The target was VapC, a bacterial ribonuclease. Its binding site comprised helices and adjoining loops bearing a mixture of nonpolar, polar and charged side chains, and the binder was an 85-residue helical minibinder.

Target sequence: MAAQRRSGFGGQVSSYVPDTNVWLALTVAVHGKHLACRDWIQSIGDTDSIAFCRATRQSLLRLLTTAAVLKPYDLPPLSNEQAWATYDLFTSDSRISLAEEPAEIDQDWRIRSSRPDPSPKLWMDSYLAAFAKATAATFVTTDQAFRQWADLEVAIID

Starting binder sequence: SKNLTAAEQLDVDTKALISHAKKGEYEDAKMTAMYIIIILVSHYSPEAIKEVLEALKKLVAAPIKKTAEELIKALQEFLERAAKQ

This is the structural model for those sequences.
Amino acid sequence: MAAQRRSGFGGQVSSYVPDTNVWLALTVAVHGKHLACRDWIQSIGDTDSIAFCRATRQSLLRLLTTAAVLKPYDLPPLSNEQAWATYDLFTSDSRISLAEEPAEIDQDWRIRSSRPDPSPKLWMDSYLAAFAKATAATFVTTDQAFRQWADLEVAIID
Amino acid sequence: SKNLTAAEQLDVDTKALISHAKKGEYEDAKMTAMYIIIILVSHYSPEAIKEVLEALKKLVAAPIKKTAEELIKALQEFLERAAKQ
Repeated sequence: MAAQRRSGFGGQVSSYVPDTNVWLALTVAVHGKHLACRDWIQSIGDTDSIAFCRATRQSLLRLLTTAAVLKPYDLPPLSNEQAWATYDLFTSDSRISLAEEPAEIDQDWRIRSSRPDPSPKLWMDSYLAAFAKATAATFVTTDQAFRQWADLEVAIID
Repeated sequence: SKNLTAAEQLDVDTKALISHAKKGEYEDAKMTAMYIIIILVSHYSPEAIKEVLEALKKLVAAPIKKTAEELIKALQEFLERAAKQ
């Protein structure tokens, strides 16, 4: 007799991978999703894990140091030192850490991204979908486009 | 609008920080302080927030009553200066 394990959204011990848009919203107080993202991260249990991957860390650092990204909020870009300090502040929360890339995600990423038309945005989105799937994590985002991945557990912060 | 300004969000978070410290909830105070400092770093110059950042380092290293009270004092002094500008 085989015991079937099930990991579920909002279950006992859960694993989460936030998209860069969630990390950006948490950083910028005047971001329209700031409070919703604050509510979400404060609702996560002490024993749950919340992961950066190298792709989301790099993306956040780049966005925070990009003038055009912060201009709508009337903010100058952060210096690279300030961006690193922001990342370090996030990982001072014991639930938050950097997750290593899972082995053998390239095939899933290729399947999710290999479309007949140009789609530059899809490269990162499909990578993060493959990452979340391979780590059995709930993907957390403010972007409705992630609903397209029927095999992915997604929490949309709205 | 229903979104808070940076100053309004800092006021809400500072009150939460004080509440946690009064209850002896110093790990929650550390988490609240982290978000305050993230806002400060993204909205104010490093020179303007220098003393608050130094107090945060102490709270992060040792989340206890003394370090929480030092951060609250530094933060309140910063907010008074910012309001005069």

All structures and binding effects described here were predicted by computation rather than measured. At the start, binder helix 2 supplied most of the interface, while helix 1 contributed packing through Q9 and a salt bridge from D13 to target R38. Each mutant was made from, and compared with, the best design so far, called the working design.

## Mutant 1: N3S/P46Y

Relative to the working design, N3S/P46Y was predicted to bind about the same and was not kept. Binder loop residue N3 had grazed target G32, whereas serine lay against target V30 and hydrogen-bonded to its backbone. Binder L4 also reached target L35. In binder helix 3, P46 had lightly touched target Q82, and tyrosine found no lasting partner. The added contacts brought no evident net benefit.

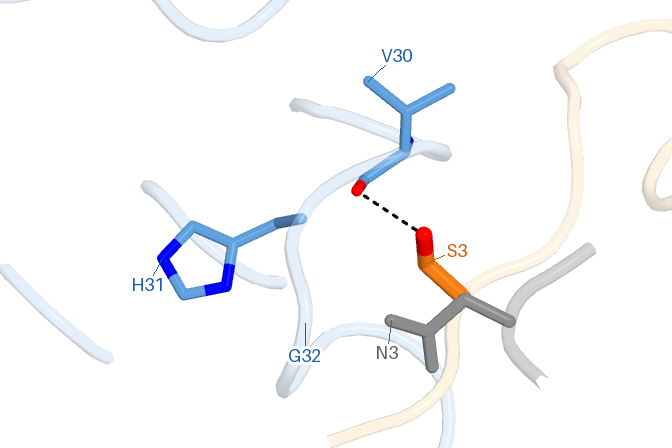
N3S near target V30, H31 and G32, with the old side chain gray, the new one orange and target residues blue. Throughout, dashed lines are the polar contacts of just the one model drawn; a bond that most other predictions lack is treated as absent in the text.

## Mutant 2: V41K

Carrying V41K, the binder was expected to attach less firmly. The valine, on helix 2, had only brushed target Q82 and T86, but the lysine mutant could not be placed reliably on the target. A long, charged side chain may have been hard to accommodate so close to the interface.

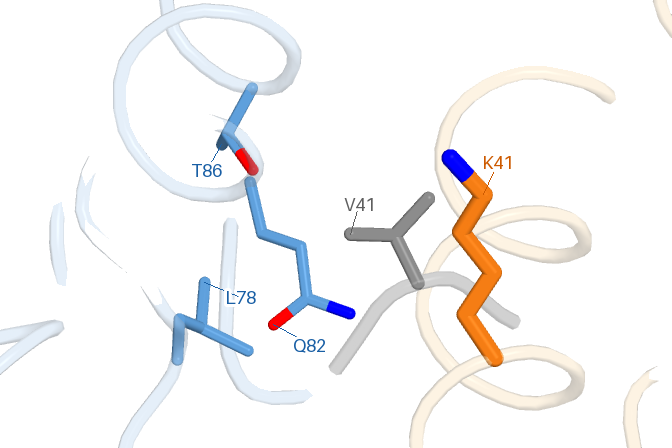
V41K with target L78, Q82 and T86.

## Mutant 3: Q9E/Y44A

With Q9E/Y44A in place, the binder underperformed the working design in predicted binding. Binder Q9 had rested on target A29 and H34, and binder loop residue Y44 had skimmed target Q82. No dependable binding arrangement emerged for the mutant, so neither the new negative charge nor the missing aromatic ring could be singled out.

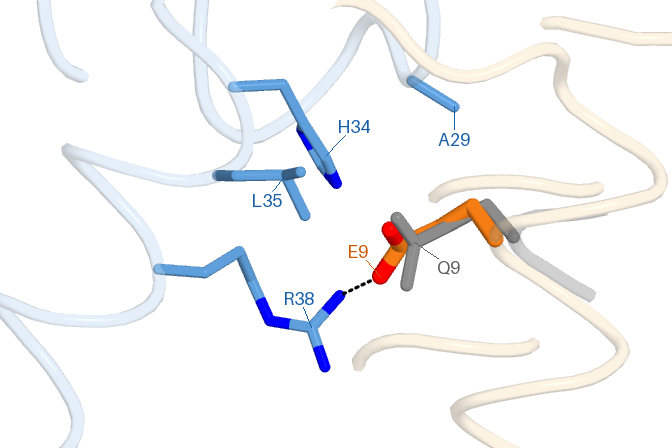
Q9E with target A29, H34, L35 and R38.

## Mutant 4: A6K

Introduced into this binder, A6K was a predicted setback for binding. The alanine, on helix 1, had made marginal contact with target A29 and V30, and the mutant's position on the target was uncertain. One possible reason was a lack of room for lysine beside that target loop.

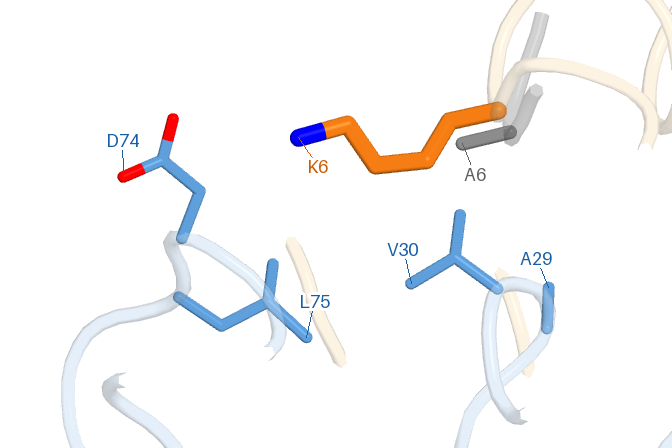
A6K with target A29, V30, D74 and L75.

## Mutant 5: N3Q/D13Q

The binder with N3Q/D13Q fell short of the working design in modelled affinity. Binder N3 had scarcely met target G32, whereas D13 had paired with target R38. Neutral glutamine cannot form that salt bridge, which offered a plausible cause, but the edits were not separated and the mutant gave no trustworthy bound structure.

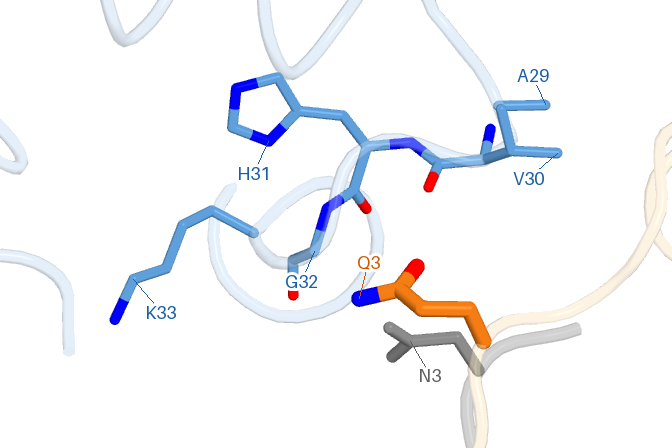
N3Q, with the mutant laid onto the earlier design's pose, beside target A29, V30, H31, G32 and K33.

## Mutant 6: S42L

In silico, the S42L mutant's affinity improved greatly over the working design. The serine, on binder helix 2, had hydrogen-bonded to the backbone of target T27. Leucine gave up that bond and packed against target loop residues L75 and L78, suggesting that covering this nonpolar patch was worth more. Elsewhere, binder N3 gained a hydrogen bond to the target V30 backbone, and binder L4 and Y35 met target L35 and L26, respectively. S42L was carried forward.

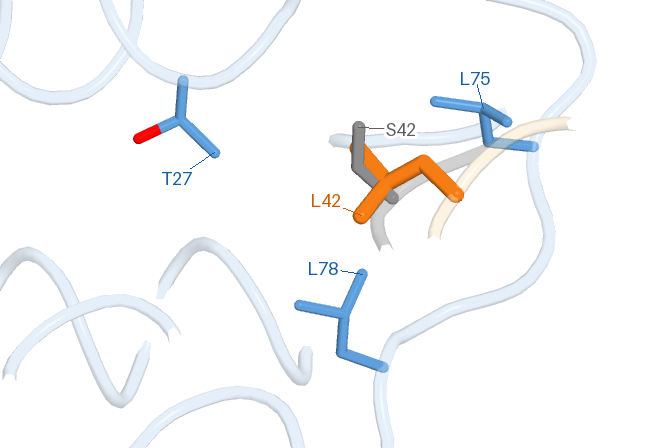
S42L with target T27, L75 and L78.

## Mutant 7: Y35W/H43N

Relative to the working design, Y35W/H43N was predicted to bind worse and was dropped. On binder helix 2, Y35 had contacted target L26, R38 and F90. Tryptophan kept the first two, exchanged F90 for target I41 and hydrogen-bonded to target Q42. Binder H43 had leaned on target L75, which asparagine hardly reached.

Binder V41 gained packing on target Q82 and A85 and a backbone hydrogen bond to Q82, while binder N3, L4 and Q9 lost their respective contacts with target V30, L35 and H34. Poorer coverage of target L75 may have mattered, but this mutant alone could not show it.

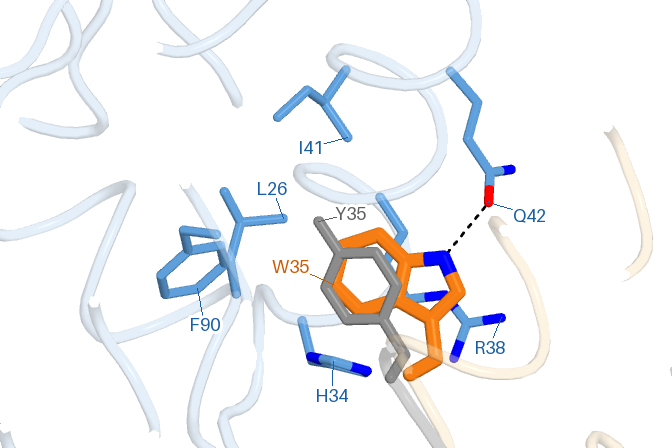
Y35W with target L26, H34, R38, I41, Q42 and F90.

## Mutant 8: Y35W/L56F

Carrying Y35W/L56F, the binder was expected to attach more firmly, and both edits were kept. Binder W35 made the same contacts as in mutant 7, and the losses at N3, L4 and Q9 recurred. On binder helix 3, L56 had lacked a stable target contact, whereas the larger phenylalanine reached target L89 and S92. Binder V60 also met S92, and V41 packed against target Q82 and hydrogen-bonded to it through its own backbone.

Because both mutants shared Y35W, their opposite outcomes pointed to a benefit from L56F, a cost from H43N, or both. The tryptophan's own contribution remained unresolved.

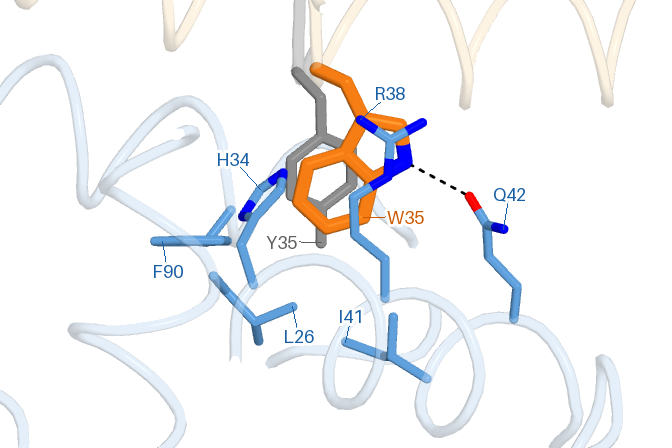
Y35W among target L26, H34, R38, I41, Q42 and F90.

## Mutant 9: M31L/L42A

With M31L/L42A in place, the binder trailed the working design in computed affinity. Binder residue 31, on helix 2, switched from target Q42 to D93. Binder L42 had covered target T27, V28 and L78, but alanine retained only T27, a plausible source of the decline. Binder Q9, M34 and W35 gained packing elsewhere, while W35 and V41 lost their hydrogen bonds and F56 parted from target S92. Neither edit was kept.

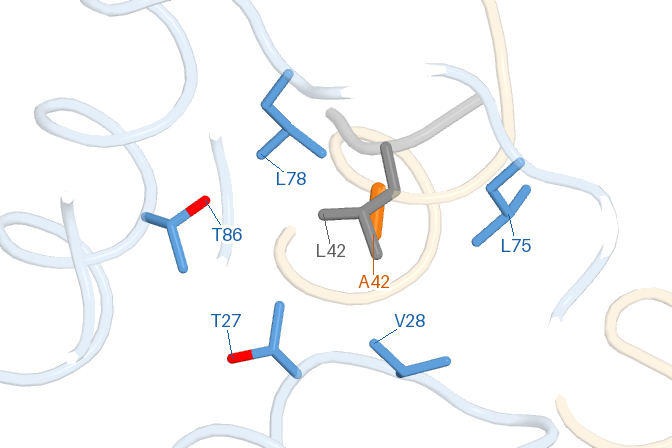
L42A with target T27, V28, L75, L78 and T86.

## Mutant 10: I37S/L53R

Introduced together, I37S/L53R gave a predicted improvement in binding and entered the working design. On binder helix 2, serine touched target L89 as isoleucine had. On helix 3, L53 had made no consistent target contact, and arginine just reached target A85 and L89. Binder V41 gained packing on target A85 but lost its backbone hydrogen bond to target Q82. These modest changes did not explain the gain or assign it to either edit.

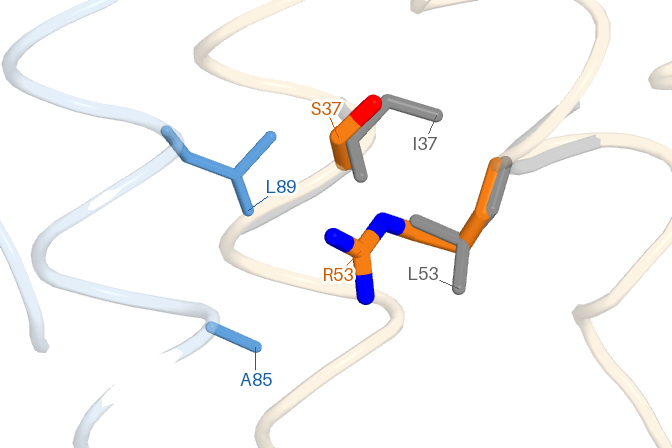
I37S/L53R with target A85 and L89.

## Mutant 11: W35K/R53M

The binder with W35K/R53M fell far below the working design in predicted affinity. It shifted on the target: K35 lay against target L89, away from the tryptophan's partners L26, R38, I41 and Q42, and binder residue 53 now grazed target A29 and H34 instead of A85 and L89. The salt bridge from binder D13 disappeared, as did packing by binder Q9 and M34. Replacing a broad ring with a positive charge beside target R38 was the likelier cause, although R53M could have contributed.

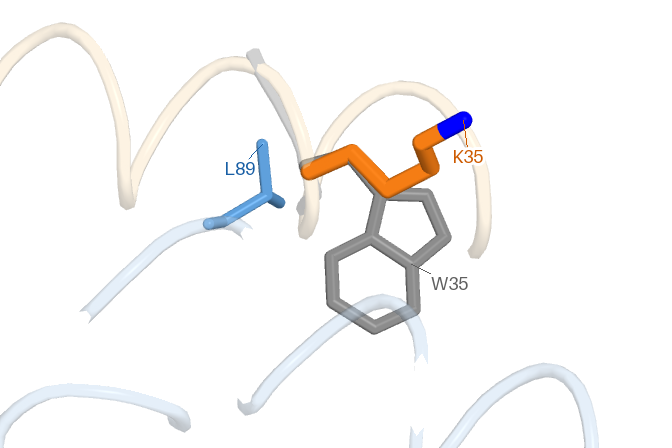
W35K with target L89, the old binder laid onto the new pose.

## Mutant 12: K30G/L42F

In silico, the K30G/L42F mutant's affinity declined sharply relative to the working design. At binder position 42, phenylalanine kept target T27, L75 and L78 but exchanged V28 for L70. Glycine removed the faint contact of binder K30 with target S92. Binder Q9 and I39 both left target A29, binder V41 moved from target Q82 to L78, and binder E27 came near the like-charged target D46. The bulky ring may have displaced its neighbors, and glycine may have destabilized helix 2.

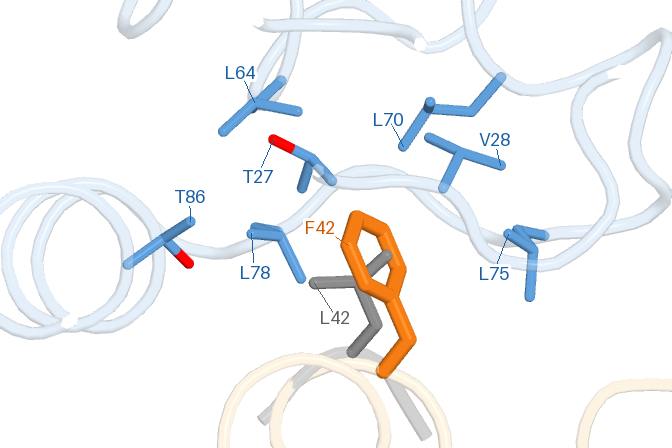
L42F with target T27, V28, L64, L70, L75, L78 and T86.

## Mutant 13: N3Y/L42I

Relative to the working design, N3Y/L42I was computed to bind worse. Binder N3 had skimmed target V30, H31 and G32, and tyrosine settled against V30. At binder position 42, isoleucine preserved contact with target T27, L75 and L78 but lost V28. Since isoleucine is the same size as leucine but branches nearer the backbone, shape may have mattered, although a cost from N3Y was not excluded.

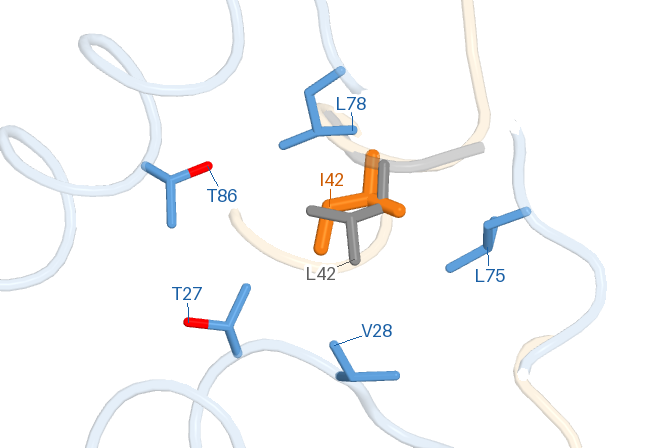
L42I with target T27, V28, L75, L78 and T86.

## Mutant 14: Q9S/F56Y

Carrying Q9S/F56Y, the binder was expected to attach with about equal firmness, so the working design stood. Shortening binder Q9 to serine weakened its contact with target A29. Binder Y56 retained the phenylalanine's packing on target L89 and S92 and added a hydrogen bond to S92. Either both effects were small or they offset each other.

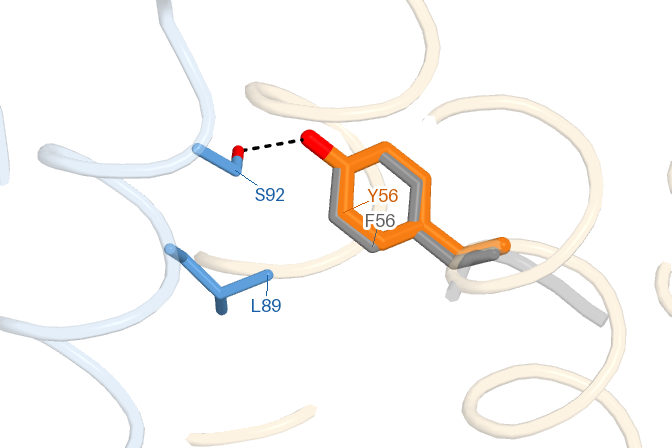
F56Y with target L89 and S92.

## Mutant 15: M31L

With M31L in place, the binder roughly matched the working design in predicted binding, and the edit was not adopted. Leucine rested on target Q42 as methionine had. Binder W35 lost its hydrogen bond to that glutamine, suggesting that the bond was dispensable. The result also pointed to L42A as the harmful edit in mutant 9, although the background sequence differed.

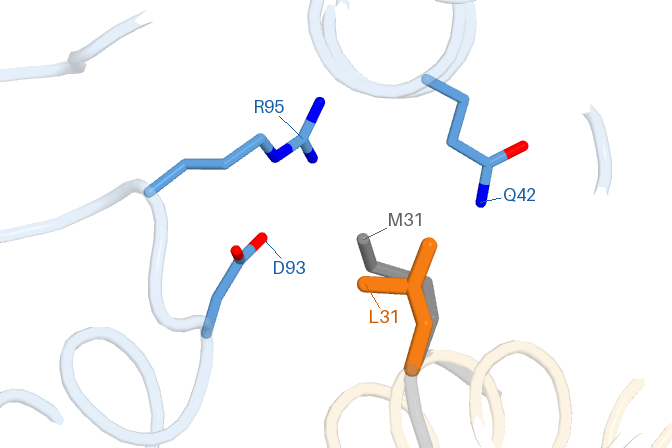
M31L with target Q42, D93 and R95.

## Mutant 16: S37L

Introduced into this binder, S37L was an essentially neutral change for modelled binding and was not kept. Leucine contacted target L89 as serine had, and binder V41 regained its backbone hydrogen bond to target Q82. Binder position 37 thus appeared to accept either a small polar or a larger nonpolar side chain.

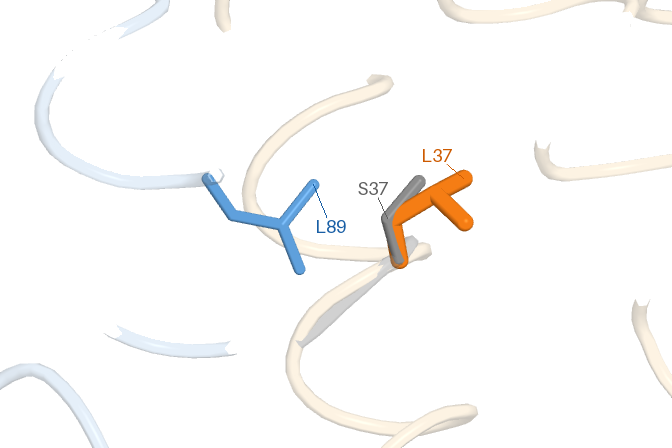
S37L with target L89.

## Resulting design and site preferences

The best design overall was mutant 10, which carried Y35W/I37S/S42L/L53R/L56F relative to the start. It was predicted to bind far better than the starting binder, and its interface was modelled with confidence.

Final binder sequence: SKNLTAAEQLDVDTKALISHAKKGEYEDAKMTAMWISIILVLHYSPEAIKEVREAFKKLVAAPIKKTAEELIKALQEFLERAAKQ

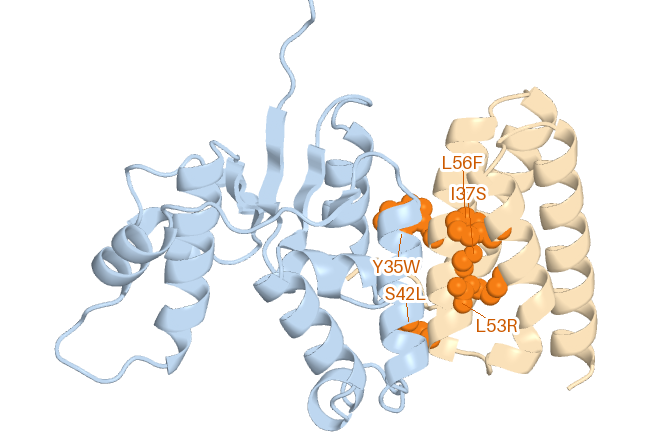
The whole final complex, with the target pale blue, the binder pale orange and side chains that differ from the start as orange spheres.

The predictions favored a largely nonpolar face on binder helix 2. The clearest preference was for leucine at position 42, against target T27, V28, L75 and L78. Serine was much poorer there, and alanine, isoleucine and phenylalanine each appeared in poorer double mutants. A large aromatic residue suited binder position 35, beside target L26, R38 and I41, and either phenylalanine or tyrosine suited position 56, over target L89 and S92. Binder I38 and I39, never edited, completed the central packing, while binder positions 31 and 37 tolerated some variation.

Around this core, the predictions favored retaining binder D13 opposite target R38, Q9 on target A29 and H43 on target L75, along with the I37S/L53R pair, though all of this evidence came from paired edits. They argued against lysine at binder positions 6 and 41, and probably 35, and less certainly against glutamate at 9 and glycine at 30. Overall, well-fitted nonpolar packing appeared to matter more for predicted binding than additional hydrogen bonds.